The target is a bacterial protein annotated as a predicted endonuclease of the GIY-YIG superfamily. The site spans helices, strands and neighbouring loops, and mixes hydrophobic side chains with polar and charged ones.

Target sequence: MYCRCFYVYMLTNKTNSVIYTGVTNNLVRRVFEHKRKWTKGFTEKYNVDKLVYYEVFDHIEMAIRREKQIKGYTRNKKEDLINAVNPVKEELYHNGHITKLPSQNKDTNPSLRGPSRGLSL

The binder is a nanobody (VHH), with starting sequence: QVQLQESGGGLVQAGGSLRLSCAASGTTISTYSMGWYRQAPGKQREWVAGIDIVGSTTYADFVKGRFTISRDNAKNTVFLQMNSLKPEDTAVYYCNRLVVYGFGERAPWGKGTQVTVSS

Here is the predicted structure of the unmutated complex.
Amino acid sequence: MYCRCFYVYMLTNKTNSVIYTGVTNNLVRRVFEHKRKWTKGFTEKYNVDKLVYYEVFDHIEMAIRREKQIKGYTRNKKEDLINAVNPVKEELYHNGHITKLPSQNKDTNPSLRGPSRGLSL
Amino acid sequence: QVQLQESGGGLVQAGGSLRLSCAASGTTISTYSMGWYRQAPGKQREWVAGIDIVGSTTYADFVKGRFTISRDNAKNTVFLQMNSLKPEDTAVYYCNRLVVYGFGERAPWGKGTQVTVSS
């Protein structure tokens, strides 16, 4: 089955003091680009490249609406989202793969774990 | 396995109210954004409302303040309070996760609950 996926995501810097929100149709490629500093701007200037949160949508308008909603959140509210699913703010991007959010690994149905643990390039 | 069961629909006159429920099993909804969708005969399923994991809500423009989505994580249940109902709200209503689970799969759709609004 084909899934056209869209992602709303949050990056932090090493100290978790800065939060960046974005939207993309290819999360693995986008995070790679942030980590390589290929796009000049805010995230490049402040070393904001640790992926700590993402949401996956099957419709672009929902993702765009959500990204705008999250961008309007206070820092505390963005942290509430992150802390609900990734409280230690661990990096979710590893060598071209994106892992599931830690709290979602606790589903009681084994079929929900899938054959692989993440997205790949 | 994940099952979603919608209930609370029925026949109501225009201006009336209904409260829909969505009970989940085989998953814990507390770590997922949840949503309501509807499908009228001959139309595509359309998004109605969403609620995120910290309780923040969003609504489609046609809702215009008439519906309220909520969740009770202890009961593993999502609700849709529907007020000031119009005939154009007539549809089968479904719940699901807002996000794709398992990197290409949504939870299986339930049977839905029929909402019929008479003029």

None of these binders has been made or assayed, so all structures and binding outcomes are predictions. Residues are numbered sequentially along each chain, not by an antibody scheme. Each step mutates the working design, meaning the best binder so far, and residues are the binder's unless marked as the target's.

## Step 1

Problem: What's the verdict on T27→F in CDR1 with R97→K and Y101→Q in CDR3?

Solution: Neutral. Predicted binding is about unchanged. T27 hydrogen-bonds to target D107, which F27 only grazes. K97 loses a faint contact with that aspartate, and position 101 brushes target T108 instead of target Q104. The pose shifts without benefit, and the mutations are dropped.

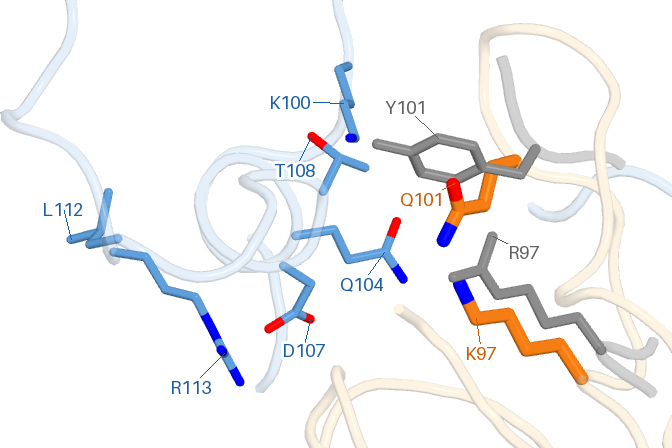
Y101→Q and R97→K, with old side chains gray, new ones orange, and target residues, including Q104, D107 and T108, blue. In every panel, a dashed line is a polar contact in that particular model; the description keeps to bonds found in a majority of the models.

## Step 2

Problem: How would you describe the impact of R106→E, in CDR3, on binding?

Solution: Most likely negligible, as modelled. Reversing the charge removes a salt bridge to target D58. W47 also leaves target R65, and V100 loses its backbone hydrogen bond to target V56. A new salt bridge from E105 to target K100 may compensate. R106 stays.

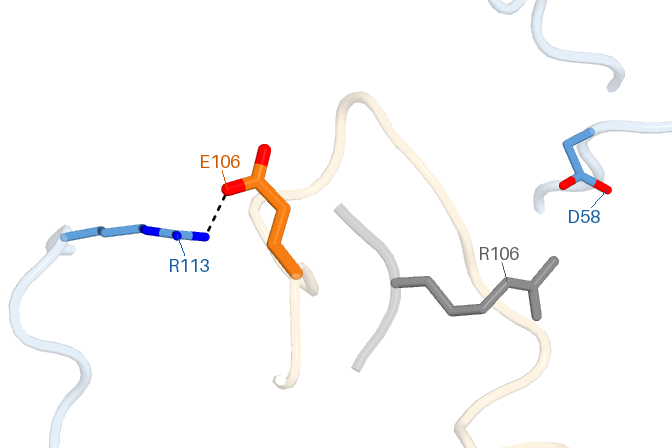
R106→E with target D58 and R113.

## Step 3

Problem: With I53→K in CDR2 and V99→F in CDR3, is binding tightened or loosened?

Solution: Loosened, by the look of the prediction. I53 rests on target L81 and A84, and V99 on target E55 and V56. The variant cannot be placed reliably, so its contacts are unknown. A charge on a hydrophobic patch or a ring crowding the strand could be responsible. Neither is kept.

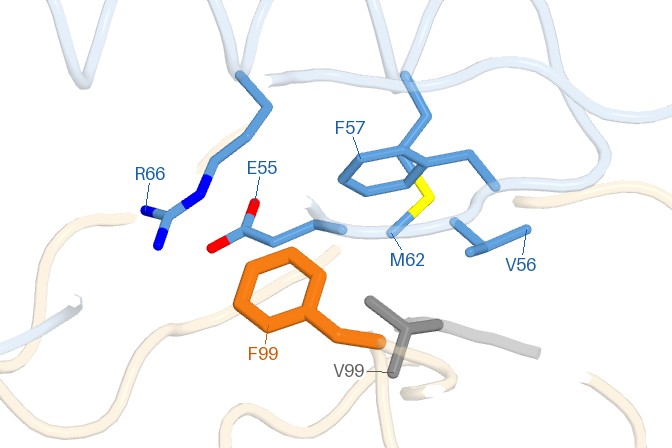
V99→F with target E55, V56 and F57.

## Step 4

Problem: The claim is that T28→L in CDR1 with V99→L in CDR3 makes a better binder. Agree or disagree?

Solution: Disagree; it is predicted to be about equal. Either residue at 28 only skims target D107. In a shifted pose, L99 packs against target V56 but no longer target E55, and V100 loses its backbone bond to target V56. The working design stands.

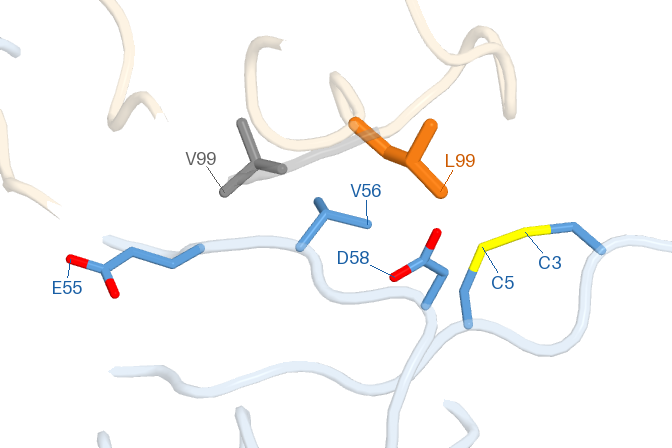
V99→L with target E55, V56 and D58.

## Step 5

Problem: If we make T28→K in CDR1 with R97→Y and R106→Y in CDR3, do we lose affinity?

Solution: Yes, predicted affinity falls. T28 and R97 hardly reach target D107, while R106 pairs with target D58. Tyrosine cannot form that salt bridge, but step 2 tolerates its loss. With no dependable pose for the variant, the cause remains open, and all three mutations are discarded.

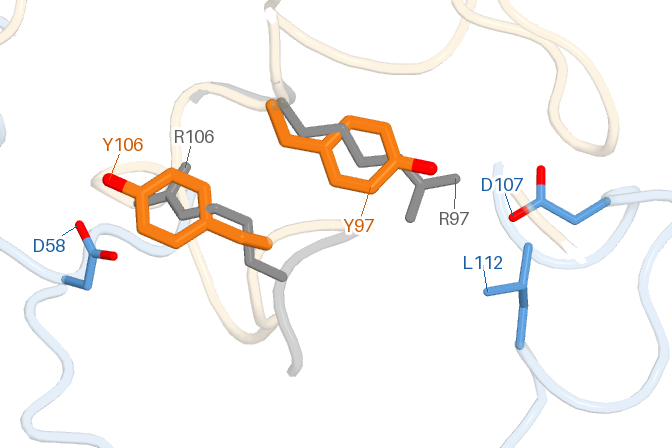
R106→Y and R97→Y, laid onto the working design's pose, with target D58, D107 and L112.

## Step 6

Problem: Does the variant with T28→L in CDR1 and T58→W in CDR2 retain less affinity than the working design?

Solution: No, it is predicted to hold far more. T58 lies against target Q69, whereas W58 spreads across target F57, M62, R65 and R66 and hydrogen-bonds to the backbone of target M62. An indole seems well suited here: its broad face can cover hydrophobic groups and arginine stems while its NH donates a hydrogen bond.

The pose shifts, bringing framework Y37 and W47 onto target H59, and W47 onto target E61. Hydrogen bonds from D52, S56 and V100 to target Y73, K77 and V56, respectively, are lost. L28, like T28, only grazes target D107, so W58 is the likelier cause, though this step does not isolate it. Both mutations enter the working design.

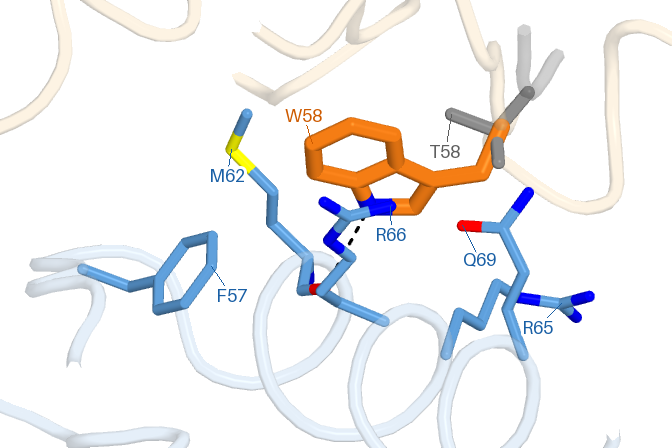
T58→W with target F57, M62, R65, R66 and Q69.

## Step 7

Problem: What's the verdict on F103→E in CDR3?

Solution: Favourable: predicted binding improves. Neither side chain holds a steady contact with the target here, so contacts do not explain the gain. Glutamate may simply suit a target rich in lysine and arginine. E103 is carried forward.

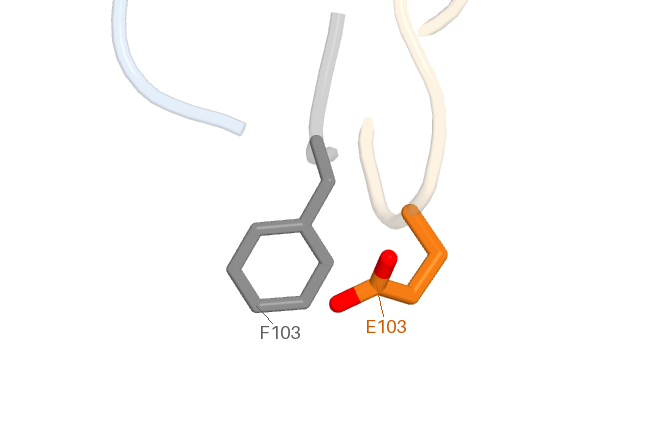
F103→E, with no target residue close enough to draw.

## Step 8

Problem: How would you describe the impact of Y32→H in CDR1 with V54→Q and S56→E in CDR2?

Solution: Strongly negative, according to the prediction. H32 gives up the tyrosine's packing against target Q104 and D107 and its hydrogen bond to the latter. V54 sits against target D80 and L81, but polar Q54 scarcely reaches the leucine. E56 trades hydrogen bonds to target Y73 and K77 for a salt bridge with that lysine.

The pose moves, and Y37, D52 and I53 lose packing too. The new charge pair apparently cannot repay these losses, and the set is dropped.

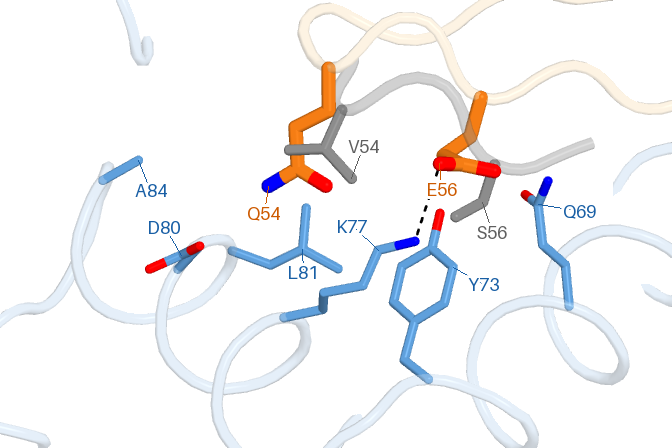
S56→E and V54→Q with target Y73, K77, D80 and L81.

## Step 9

Problem: With W58→N in CDR2, is binding tightened or loosened?

Solution: Greatly loosened, as modelled. N58 touches target R65 and Q69 and hydrogen-bonds to the glutamine, but lacks the tryptophan's hold on target F57, M62 and R66. As the pose shifts, framework Y37, R45 and W47 lose target H59. This lone mutation shows how much the design depends on W58, probably for both packing and orientation. W58 stays.

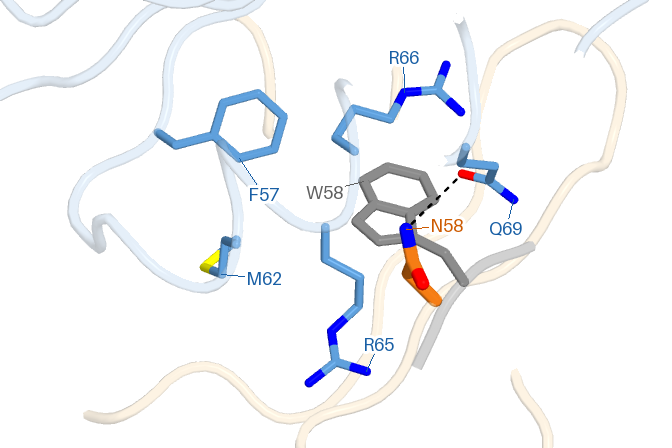
W58→N with target F57, M62, R65, R66 and Q69.

## Step 10

Problem: The claim is that G26→A in CDR1, V54→L in CDR2 and V99→L in CDR3 together make a better binder. Agree or disagree?

Solution: Agree, it is predicted to bind better. L54 keeps the valine's contacts with target D80 and L81. L99, like V99 in the working design, pairs its backbone with target V56 and lies against target V56 and D58. A26 loses a glancing contact with target D107, and D52 leaves target L81.

The leucines may fill their sites more snugly, but no new partner appears and no single mutation can take the credit. All three are adopted.

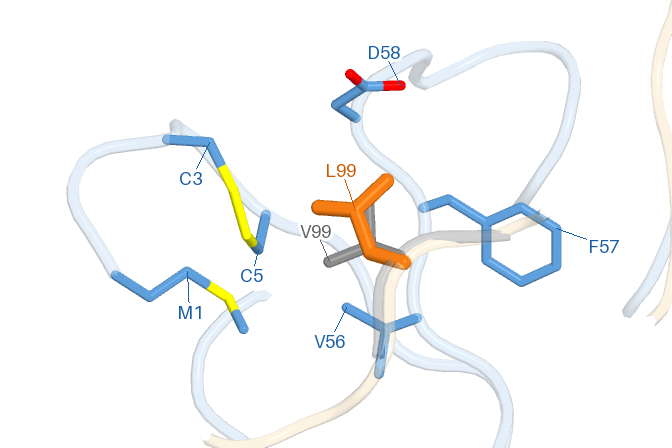
V99→L with target V56, F57 and D58.

## Step 11

Problem: If we make L28→E and S33→T in CDR1 with G104→M in CDR3, do we lose affinity?

Solution: No, computed affinity is roughly kept. E28 meets target S111 where L28 has no stable partner. T33 brushes target E55 as serine does, and M104 loses the glycine's faint contact with target M1. These changes look peripheral, and none is adopted.

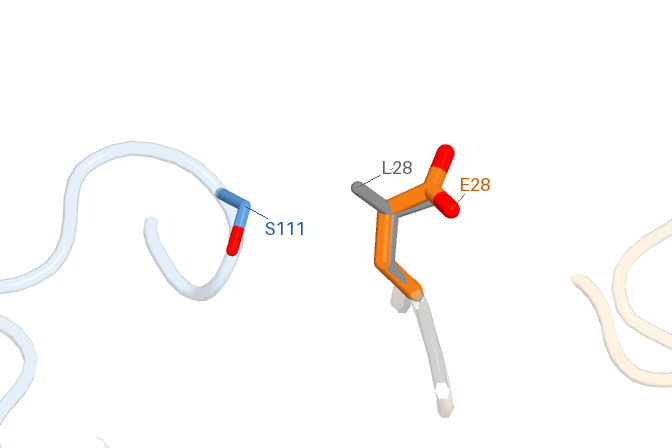
L28→E with target S111.

## Step 12

Problem: Does the variant with L54→Y and W58→D, both in CDR2, retain less affinity than the working design?

Solution: Yes, it is predicted to retain far less, and no trustworthy pose emerges. Aspartate is probably too small and polar to replace the indole over target F57, M62, R65 and R66, in line with step 9. Tyrosine might also fit poorly where L54 meets target D80 and L81. Both are rejected.

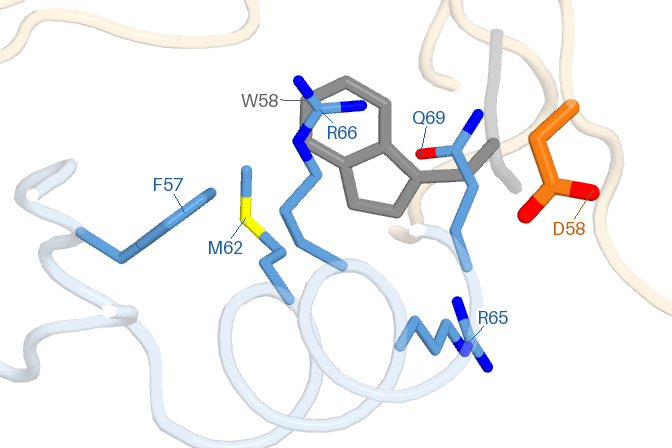
W58→D with target F57, M62, R65 and R66.

## Step 13

Problem: What's the verdict on Y32→H with S33→N, both in CDR1?

Solution: Unfavourable, with weaker predicted binding. N33 turns a slight contact with target E55 into a hydrogen bond, but H32 loses the tyrosine's packing against target Q104. Also gone are the L99 backbone bond to target V56 and the packing of Y37 on target M62 and V100 on target K100. The losses seem to outweigh the gain, so Y32 and S33 remain.

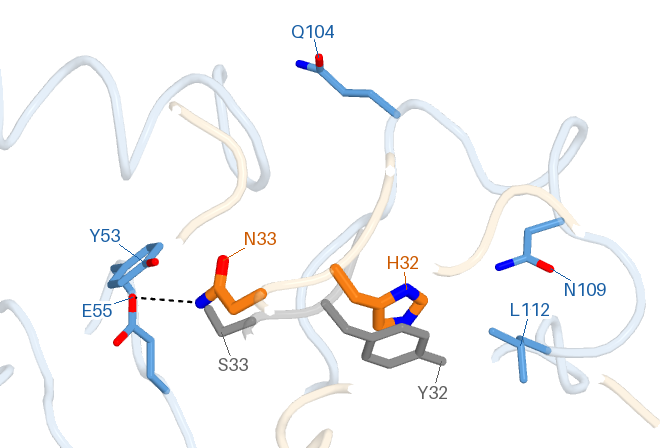
Y32→H and S33→N with target E55 and Q104.

## Step 14

Problem: How would you describe the impact of W58→D in CDR2 with R106→P in CDR3?

Solution: Most likely very negative, as computed. D58 forms a salt bridge with target R65 in place of the tryptophan's broad packing, and P106 loses the bridge to target D58. Y37 leaves target M62, and W47 leaves target H59 and E61. New contacts from T31 to target Q104 and Y101 to target L27 do not rescue the variant. Step 9 suggests that removing W58 could account for much of the fall. Neither mutation is kept.

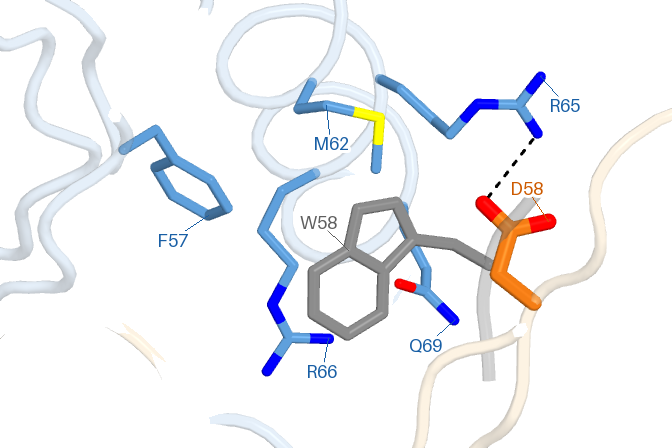
W58→D with target F57, M62, R65 and R66.

## Step 15

Problem: With L28→V in CDR1, is binding tightened or loosened?

Solution: Seemingly neither, in the prediction. Both leucine and valine lack a lasting target contact, so shortening the side chain probably changes little at the interface. L28 stays.

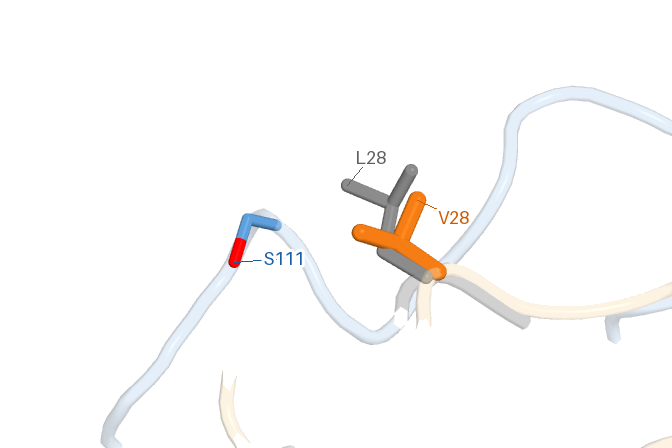
L28→V with target S111.

## Step 16

Problem: The claim is that D52→F in CDR2 with L98→V and L99→W in CDR3 makes a better binder. Agree or disagree?

Solution: Disagree; it is predicted to bind far worse. Its placement is uncertain, so only the old contacts offer clues. Phenylalanine cannot keep the D52 salt bridge to target R66, valine may fall short of target F57 and M62, and tryptophan may disturb the backbone pairing with target V56. Any of these could contribute, and all are discarded.

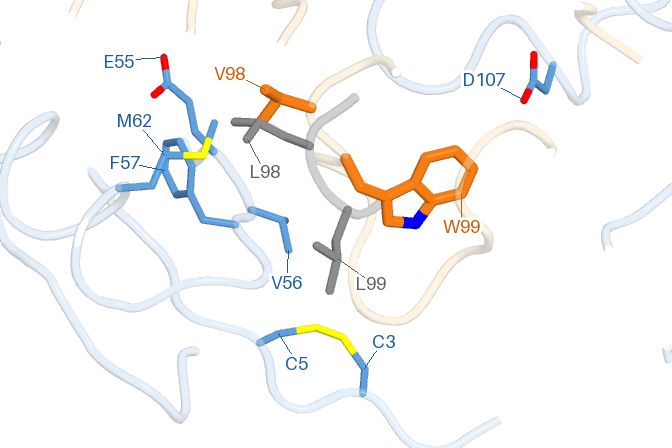
L99→W and L98→V with target V56, F57 and M62.

## Step 17

Problem: If we make L99→N in CDR3, do we lose affinity?

Solution: Yes, modelled affinity falls. The leucine's backbone pairing with target V56 and packing against target V56 and D58 disappear. N99 instead hydrogen-bonds to the target's Y54 backbone and Q104, and rests against target E55 and L101. T27 and Y32 gain contacts with target D107, and D52 with target L81, but V100 and E103 both lose target K100. The polar side chain appears to draw the loop into a less favourable arrangement. L99 stays.

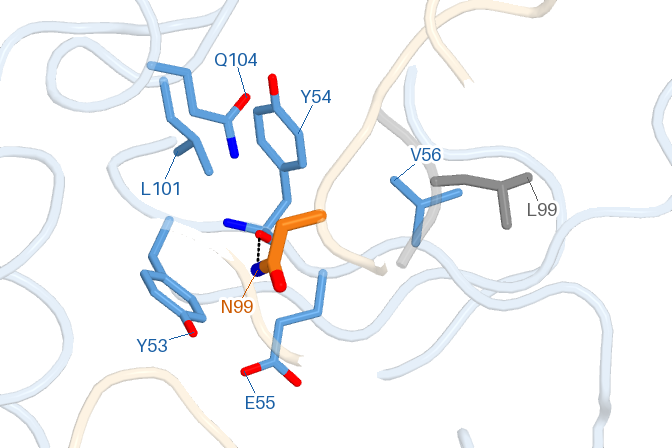
L99→N, with the old binder laid onto the new pose, beside target Y54, E55, V56, L101 and Q104.

## Step 18

Problem: Does the variant with Y101→F in CDR3 retain less affinity than the working design?

Solution: No, it is expected to retain about the same. Both rings nestle against target Y7, Y54, V56 and I98, suggesting that the hydroxyl adds little on this hydrophobic patch. Y101 stays.

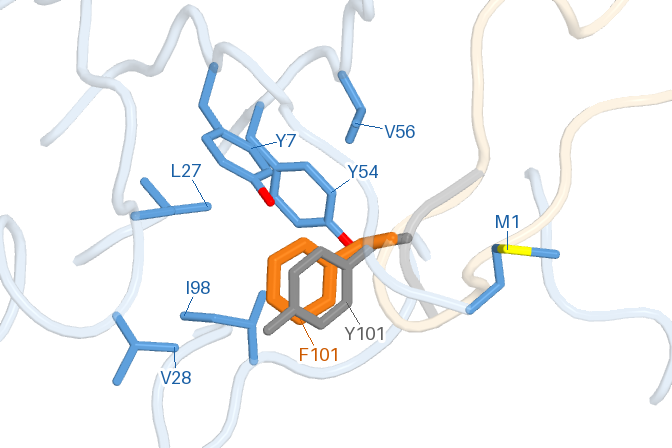
Y101→F with target Y7, Y54, V56 and I98.

## The final design and what the target wants

The best design comes from step 10. It carries G26→A, T28→L, V54→L, T58→W, V99→L and F103→E, and is predicted to bind far better than the start, with a confidently modelled interface.

Final sequence: QVQLQESGGGLVQAGGSLRLSCAASATLISTYSMGWYRQAPGKQREWVAGIDILGSTWYADFVKGRFTISRDNAKNTVFLQMNSLKPEDTAVYYCNRLLVYGEGERAPWGKGTQVTVSS

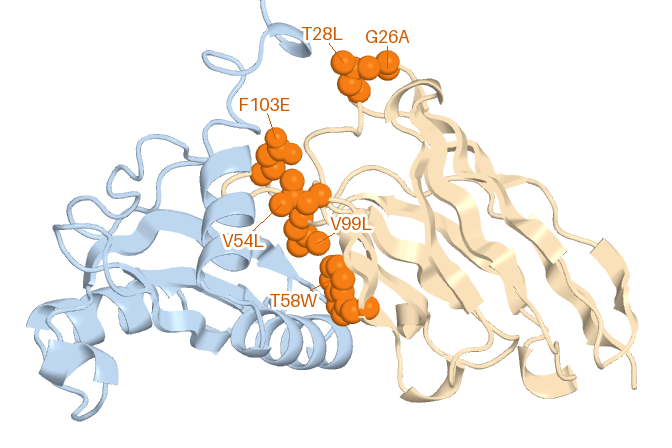
The final complex, with the target pale blue, the binder pale orange and side chains that differ from the start as orange spheres.

Above all, the predictions favour tryptophan at binder position 58, covering target F57, M62, R65 and R66, with framework Y37, R45 and W47 gathered around target H59. The favoured CDR2 also has aliphatic residues at 53 and 54 facing target D80, L81 and A84, an aspartate at 52 for target R66, and a serine at 56 for target Y73, though none of these is tested alone.

In CDR3, they favour leucine or valine at 99, with the backbone paired to target V56, beside a hydrophobic L98. Tyrosine and phenylalanine serve about equally at 101. Glutamate is preferred to phenylalanine at 103, where it reaches target K100 in the final model. In CDR1, Y32 lies against target Q104, while position 28 tolerates variety.

The predictions argue against small polar or acidic residues at 58 and asparagine at 99. Aromatics at 99, histidine at 32, lysine at 53 and glutamine at 54 also merit caution, though each appears only alongside other mutations. On this target, an added hydrogen bond or salt bridge repeatedly fails to make up for lost packing in the modelled complexes.